User: The target is a META domain-containing protein from an unclassified Lutibacter: MKNIFYLTFVIILLSFNSKAQSIDKDTLFFKFDRNYILGAKDGSDDFLLADSNSDGTFYFERKETTYNLKSKKVKCLKKFIHNSEFYRKKNHRKLNDFRLYEYFEKYVVFLVNKNEYIHVESRFEIE

The starting design is a 71-residue minibinder: MRLRFRLDPDDPEDMEFMRQYMDALDFVEDNDLEDDEELMEMLRRDFRRFKRNFRRRARRGGGVKVRRRRR

The predicted pose of the binder on its target:
Amino acid sequence: MKNIFYLTFVIILLSFNSKAQSIDKDTLFFKFDRNYILGAKDGSDDFLLADSNSDGTFYFERKETTYNLKSKKVKCLKKFIHNSEFYRKKNHRKLNDFRLYEYFEKYVVFLVNKNEYIHVESRFEIE
Amino acid sequence: MRLRFRLDPDDPEDMEFMRQYMDALDFVEDNDLEDDEELMEMLRRDFRRFKRNFRRRARRGGGVKVRRRRR
């Protein structure tokens, strides 16, 4: 009887460890909307959001581009952000850049331009 | 040119401070409190103290990353 409880506990731990081990971040695909997702003027690898406004800055750091990702539902980034709790309620519709970061750093993110799938890392920087 | 510091998502104290600080700024804007100089100075002081501690840990080789902006 004692061994049965121990075996069950070990099985649960193994299942939990497998899930905890997994880099099972879900993947998000957003259209690379150049009216909302702005490149840095100096040609850096950073992509900024047009309505970012805070004491820290959320941005996407460009990594690699791939062409082998197909058949994914590509979302509009601006609509996605505006339909969520990232905006302040009152007349000031400013982004909370840190809440964006808290959300997006848990995901693998691609910006999609035609057949190009640009992998980006979510970053938050403080001056 | 100013130095910029990347937040480390694996540092829960830094993540919690930033969450609380940004929520405080939201509260100020939502309630039209930007003209409250005492409140704003308190928030600025807290953020300056956080940044100072951040920089100190970077000098000791902590998990803080420093990124210099080009131009």

How does it sit on the target?

Expert: Every structure and outcome here is computed, and none is measured. The binder's first strand pairs with the backbone of target Phe124 and Ile126. Its first helix covers target Phe98 and forms salt bridges nearby, while its second helix rests against target Ile126. Each variant changes the best binder so far, called the parent, and replaces it only if predicted to be better.

User: What does changing leucine 25 to alanine and asparagine 31 to serine do to affinity?

Expert: It lowers predicted affinity sharply, leaving no reliable pose. In the parent, Leu25 only grazes target Asp55, and Asn31 target Lys90, so these contacts don't explain so large a loss.

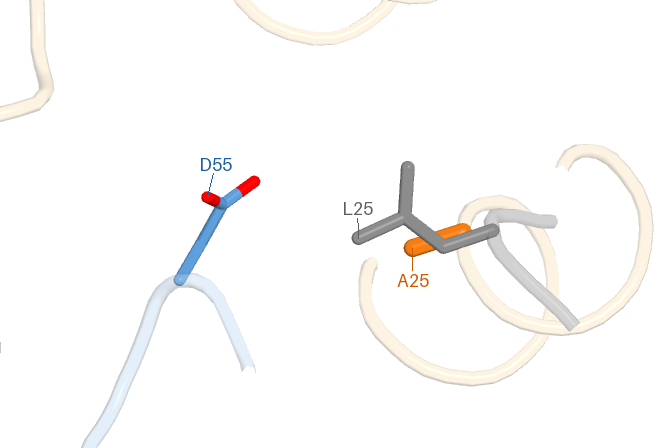
Leucine 25 to alanine on the parent's pose near target Asp55, with the old side chain gray, the new one orange and the target blue. Only one of the repeated predictions is pictured each time, with dashes for its possible hydrogen bonds; the discussion ignores those that don't recur across predictions.

User: Is methionine 22 to glutamate a gain or a loss for binding?

Expert: Seemingly neither; the prediction is a wash, so the parent stays. Like methionine, glutamate lies against target Phe98, and it adds a backbone hydrogen bond with target Arg99. The binder shifts, gaining and losing other contacts in ways that may cancel out.

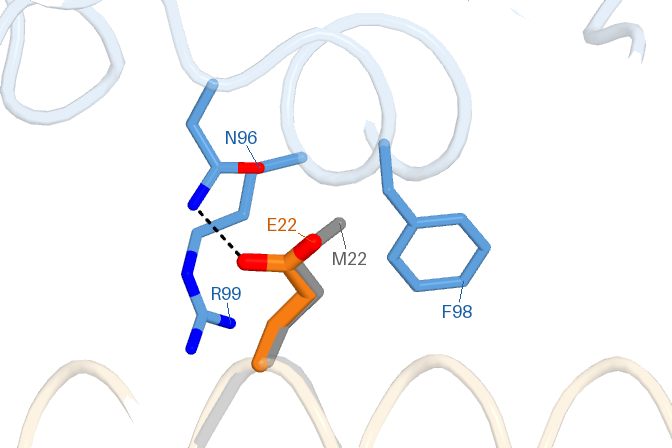
Methionine 22 to glutamate, with the parent laid onto the new pose, beside target Asn96, Phe98 and Arg99.

User: Which binds more tightly, the parent or a variant changing phenylalanine 5 to leucine and methionine 18 to histidine?

Expert: The parent, by a wide predicted margin. The variant cannot be placed with confidence. Binder Phe5 pairs with the backbone of target Ile126, and binder Met18 nestles among target Phe98, Phe124 and Ile126. Polar histidine may suit that greasy patch poorly, though either change could be responsible.

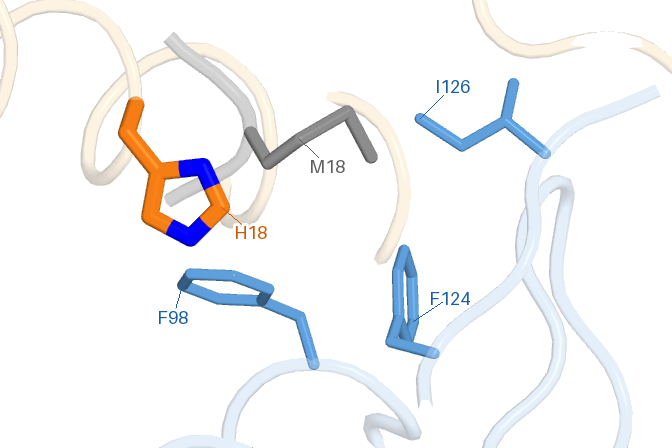
Methionine 18 to histidine on the parent's pose, with target Phe98, Phe124 and Ile126.

User: How does affinity respond to methionine 18 to isoleucine with arginine 19 to tyrosine?

Expert: It is predicted to fall. Binder Ile18 keeps target Phe98 but no longer reaches Phe124 or Ile126. Binder Tyr19 touches target Phe98 and Glu102 without arginine's salt bridge to the latter. Shorter reach and lost charge may both matter.

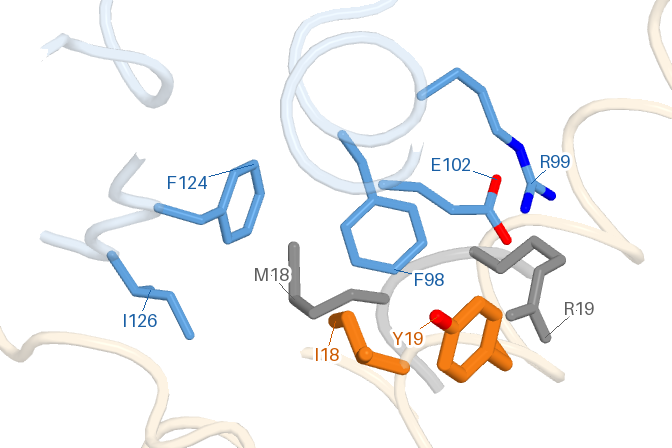
Methionine 18 to isoleucine and arginine 19 to tyrosine, with target Phe98, Glu102, Phe124 and Ile126.

User: Does arginine 6 to proline with phenylalanine 50 to tyrosine help or hurt binding?

Expert: It is predicted to hurt. Binder position 6 loses its contacts with target Tyr59, Glu61 and Arg123, and position 50 lets go of target Ile126. The pose moves, and binder Phe5 loses its backbone bond to that isoleucine. Proline may distort the strand, but its effect isn't isolated.

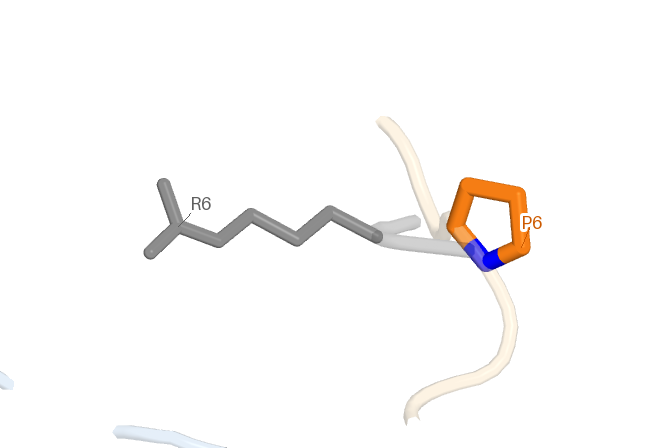
Arginine 6 to proline, with the parent laid onto the new pose.

User: Compare the parent with arginine 19 to leucine plus aspartate 30 to phenylalanine: which holds tighter?

Expert: The parent is expected to, by far; the variant has no dependable pose. Leucine cannot replace binder Arg19's salt bridge to target Glu102. Binder Asp30 has a backbone hydrogen bond with target Lys90, in a basic loop that plausibly prefers an acid to an oily ring.

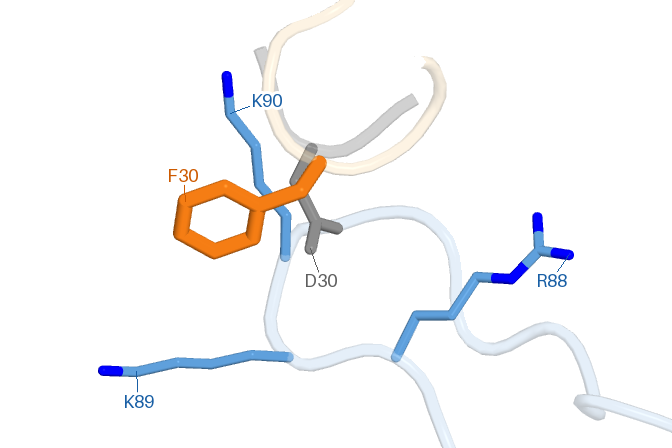
Aspartate 30 to phenylalanine on the parent's pose, with target Arg88, Lys89 and Lys90.

User: What do tyrosine 21 to histidine and aspartate 26 to glycine do to affinity?

Expert: They greatly lower it in the prediction, and the binder's placement becomes uncertain. In the parent, Tyr21 hydrogen-bonds to target Asp55, while Asp26 engages target Arg88 and Asn96. Histidine is shorter than tyrosine, and glycine removes a side chain and may loosen the helix.

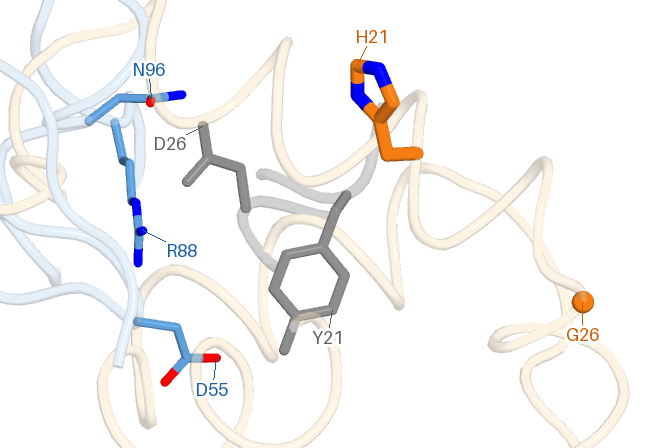
Tyrosine 21 to histidine and aspartate 26 to glycine on the parent's pose, with target Asp55, Arg88 and Asn96.

User: Is phenylalanine 47 to glutamate with phenylalanine 54 to leucine a gain or a loss?

Expert: A predicted gain, so both changes carry forward. Binder position 47 gives up its contacts with target Asp55 and Ile126, while Leu54 still touches that isoleucine. Binder Lys51 now leans on target Glu127. Less bulk may let the helix settle better, though the contacts offer no clear explanation.

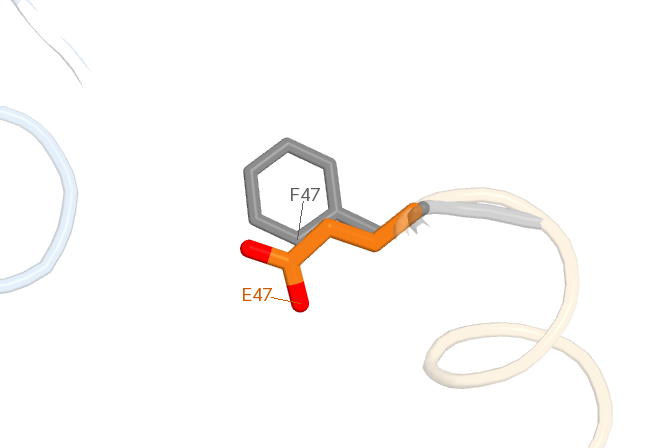
Phenylalanine 47 to glutamate, with the earlier binder laid onto the new pose.

User: Which binds better, this new parent or its variant with phenylalanine 5 to arginine and lysine 51 to leucine?

Expert: The parent is predicted to bind far better. No trustworthy pose emerges for the variant. Leucine cannot make binder Lys51's hydrogen bond to the backbone of target Glu127, and arginine puts a charge where the binder's strand pairs with hydrophobic target Ile126. Either could be costly.

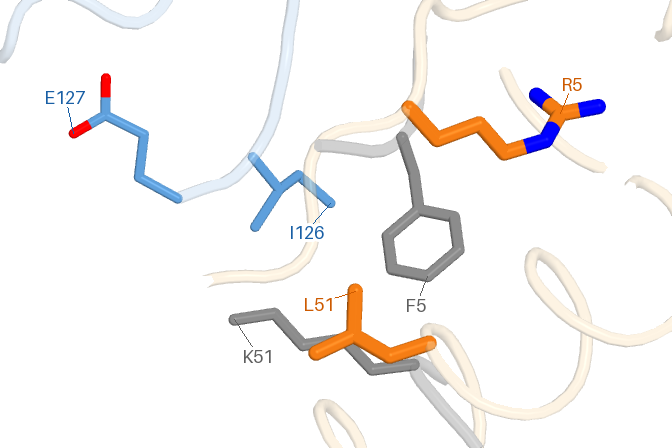
Phenylalanine 5 to arginine and lysine 51 to leucine, with target Ile126 and Glu127.

User: What does phenylalanine 17 to leucine do to affinity?

Expert: It lowers the computed affinity. Neither side chain makes lasting contact with the target, so the interface doesn't explain this. The ring might support the binder's own fold.

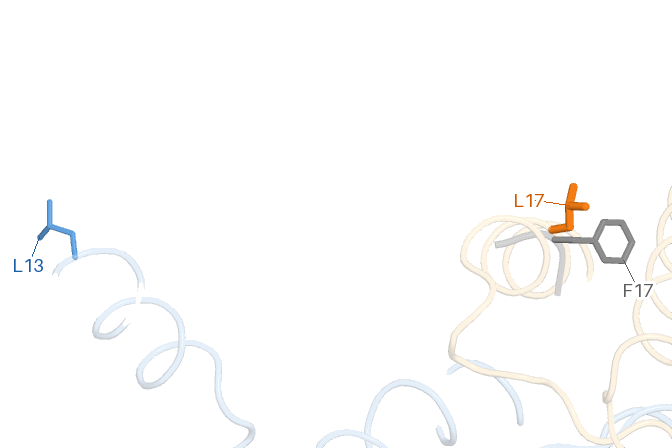
Phenylalanine 17 to leucine, with target Leu13.

User: Does binding gain or lose from arginine 6 to tyrosine with leucine 7 to alanine?

Expert: It loses heavily in the prediction, with no convincing pose. Tyrosine cannot keep binder Arg6's salt bridge to target Glu61. Binder Leu7 fits against target Phe98 and Phe124, a space alanine is probably too small to fill.

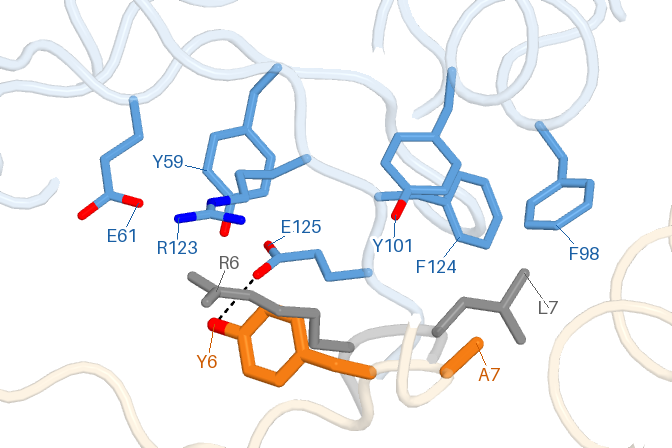
Arginine 6 to tyrosine and leucine 7 to alanine, with target Tyr59, Glu61, Phe98 and Phe124.

User: Set leucine 3 to lysine plus aspartate 23 to tyrosine against the parent: which is tighter?

Expert: The parent, as modelled. Binder position 3 only brushes target Ile126 and Glu127 either way. Binder Tyr23 rests on target Arg99, but loses aspartate's salt bridge to it and hydrogen bond to target Asn96. Binder Arg4 also parts from target Glu127. These lost polar links may account for the drop.

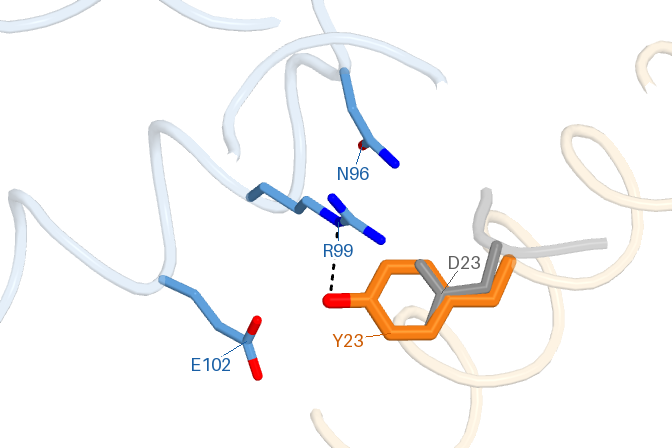
Aspartate 23 to tyrosine, with target Asn96, Arg99 and Glu102.

User: How does methionine 22 to phenylalanine affect affinity?

Expert: It raises predicted affinity and becomes part of the parent. Both side chains touch target Phe98 and Phe124, so the gain probably comes from fit: a broad, rigid ring can suit aromatic neighbours better than flexible methionine or the glutamate seen earlier.

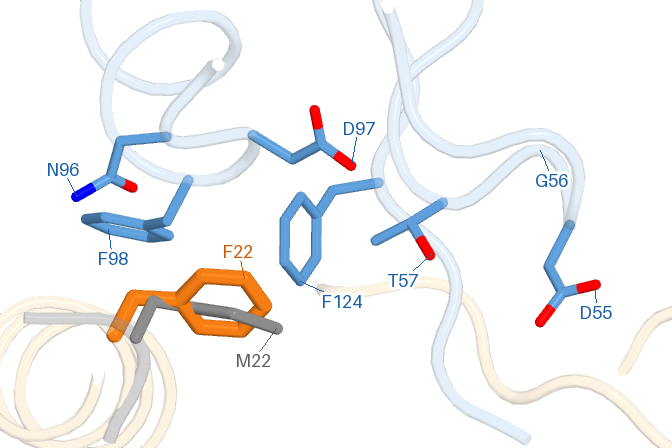
Methionine 22 to phenylalanine, with target Gly56, Phe98 and Phe124.

User: Is arginine 6 to glutamate a gain or a loss?

Expert: Seemingly neither; predicted binding holds steady, and Arg6 stays. Glutamate keeps the hydrogen bond to target Tyr59 but loses the salt bridges to target Glu61 and Glu125. Each charge has an unfavorable neighbour, target Arg123 for arginine and Glu61 for glutamate, which may explain the tie.

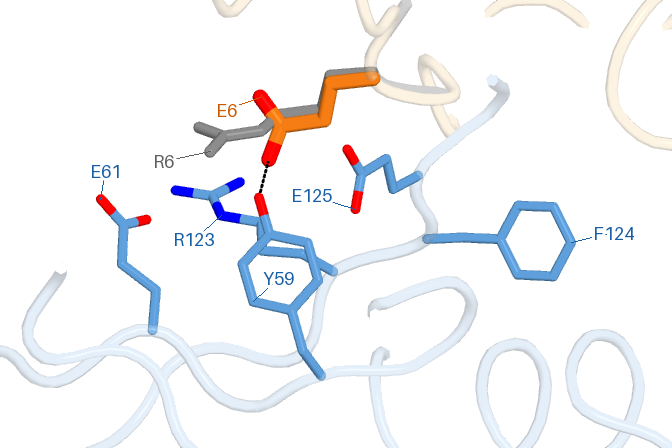
Arginine 6 to glutamate, with target Tyr59, Glu61, Arg123 and Glu125.

User: Which binds more tightly, the parent or arginine 4 to tyrosine with aspartate 26 to glutamine?

Expert: The variant is predicted to, and it becomes the parent. Binder Tyr4 lies along target Glu125 and Glu127, without arginine's salt bridges or its hydrogen bonds to the target backbone. Binder Gln26 keeps contact with target Arg88 and Asn96, minus a salt bridge. Elsewhere, binder Lys51 gains a bridge to target Asp55, and binder Arg67 meets target Tyr59. These adjustments may outweigh the losses, but neither change can be credited alone.

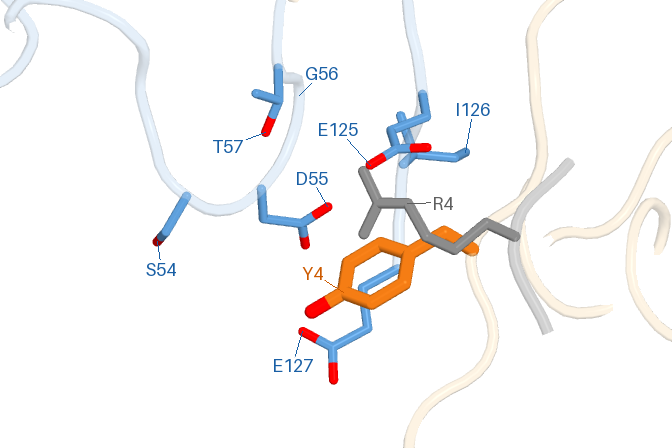
Arginine 4 to tyrosine, with target Asp55, Gly56, Glu125 and Glu127.

User: What happens to affinity with phenylalanine 22 to glutamate and aspartate 23 to glutamate?

Expert: Predicted affinity drops steeply. Binder Phe22 touches target Gly56, Arg93, Phe98 and Phe124, whereas Glu22 keeps only Phe98. Binder Glu23 loses aspartate's bonds to target Asn96 and Arg99. Since glutamate matches methionine at 22 in an earlier variant, the missing ring and the longer acid at 23 are likelier causes than charge alone.

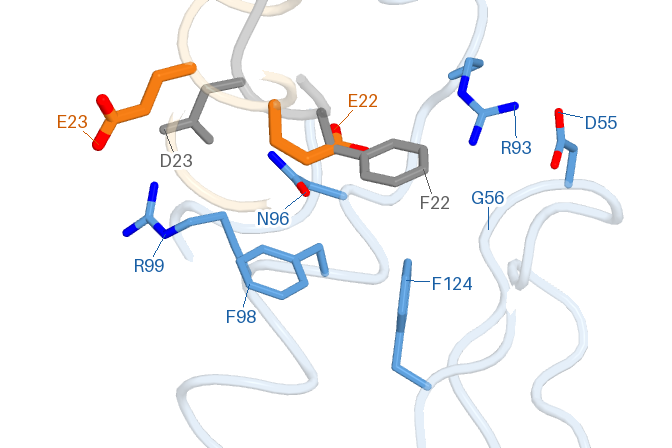
Phenylalanine 22 to glutamate and aspartate 23 to glutamate, with target Asn96, Phe98, Arg99 and Phe124.

User: Is glutamate 29 to asparagine with arginine 69 to tyrosine a gain or a loss?

Expert: A predicted loss. Binder Asn29 still hydrogen-bonds to the backbone of target Arg93, but no longer to that of His92. Binder Tyr69 merely skims target Asp42, where arginine forms salt bridges with target Asp42, Asp46 and Glu125. Binder Gln26 also loses its contacts, so the cost may be spread across several sites.

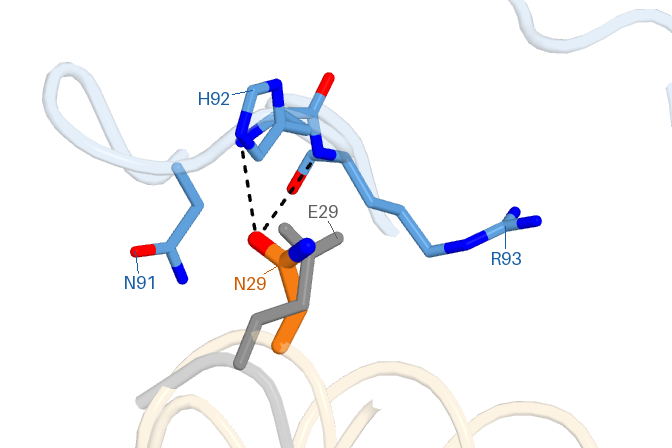
Glutamate 29 to asparagine, with target Asn91, His92 and Arg93.

User: Which design is best overall?

Expert: The one combining arginine 4 to tyrosine, methionine 22 to phenylalanine, aspartate 26 to glutamine, phenylalanine 47 to glutamate and phenylalanine 54 to leucine. It is predicted to bind far better than the start, with a confidently modelled interface.

Its sequence is: MRLYFRLDPDDPEDMEFMRQYFDALQFVEDNDLEDDEELMEMLRRDERRFKRNLRRRARRGGGVKVRRRRR

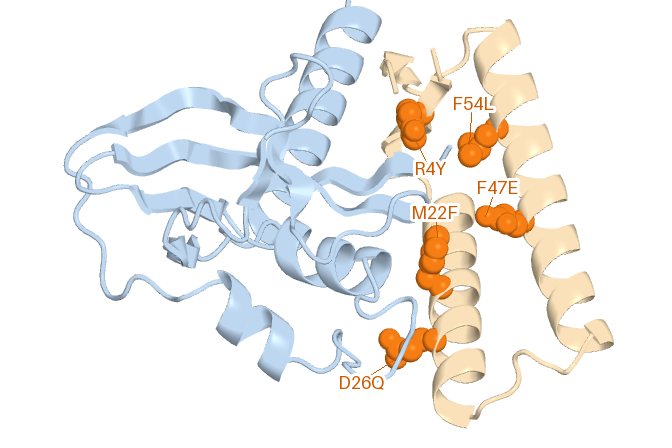
The final complex, with the target pale blue, the binder pale orange and side chains that differ from the start as orange spheres.

User: What does this target want from a binder?

Expert: The predictions favor a strand that pairs with target Phe124 and Ile126 through binder positions 7 and 5, and hydrophobic cover for those residues and target Phe98. Binder Leu7, Met15, Met18, Phe22, Phe50 and Leu54 supply that cover, with the clearest evidence for an aromatic ring at 22.

Around this patch, the favored design has polar partners: binder Arg19 for target Glu102, Asp23 for target Asn96 and Arg99, Glu29 for the target backbone at His92 and Arg93, and Lys51, Arg67 and Arg69 for the target's acidic residues. Support for these comes from contacts and paired changes, so individual roles remain tentative. Not every salt bridge is needed: binder position 6 accepts either charge, and neutral Tyr4 and Gln26 are favored together.

The predictions argue against trading binder Phe17 for leucine and, less directly, against proline in the pairing strand, glycine in the first helix, and shrinking Leu7 or Leu25. They also discourage shorter-reaching or polar replacements for Met18.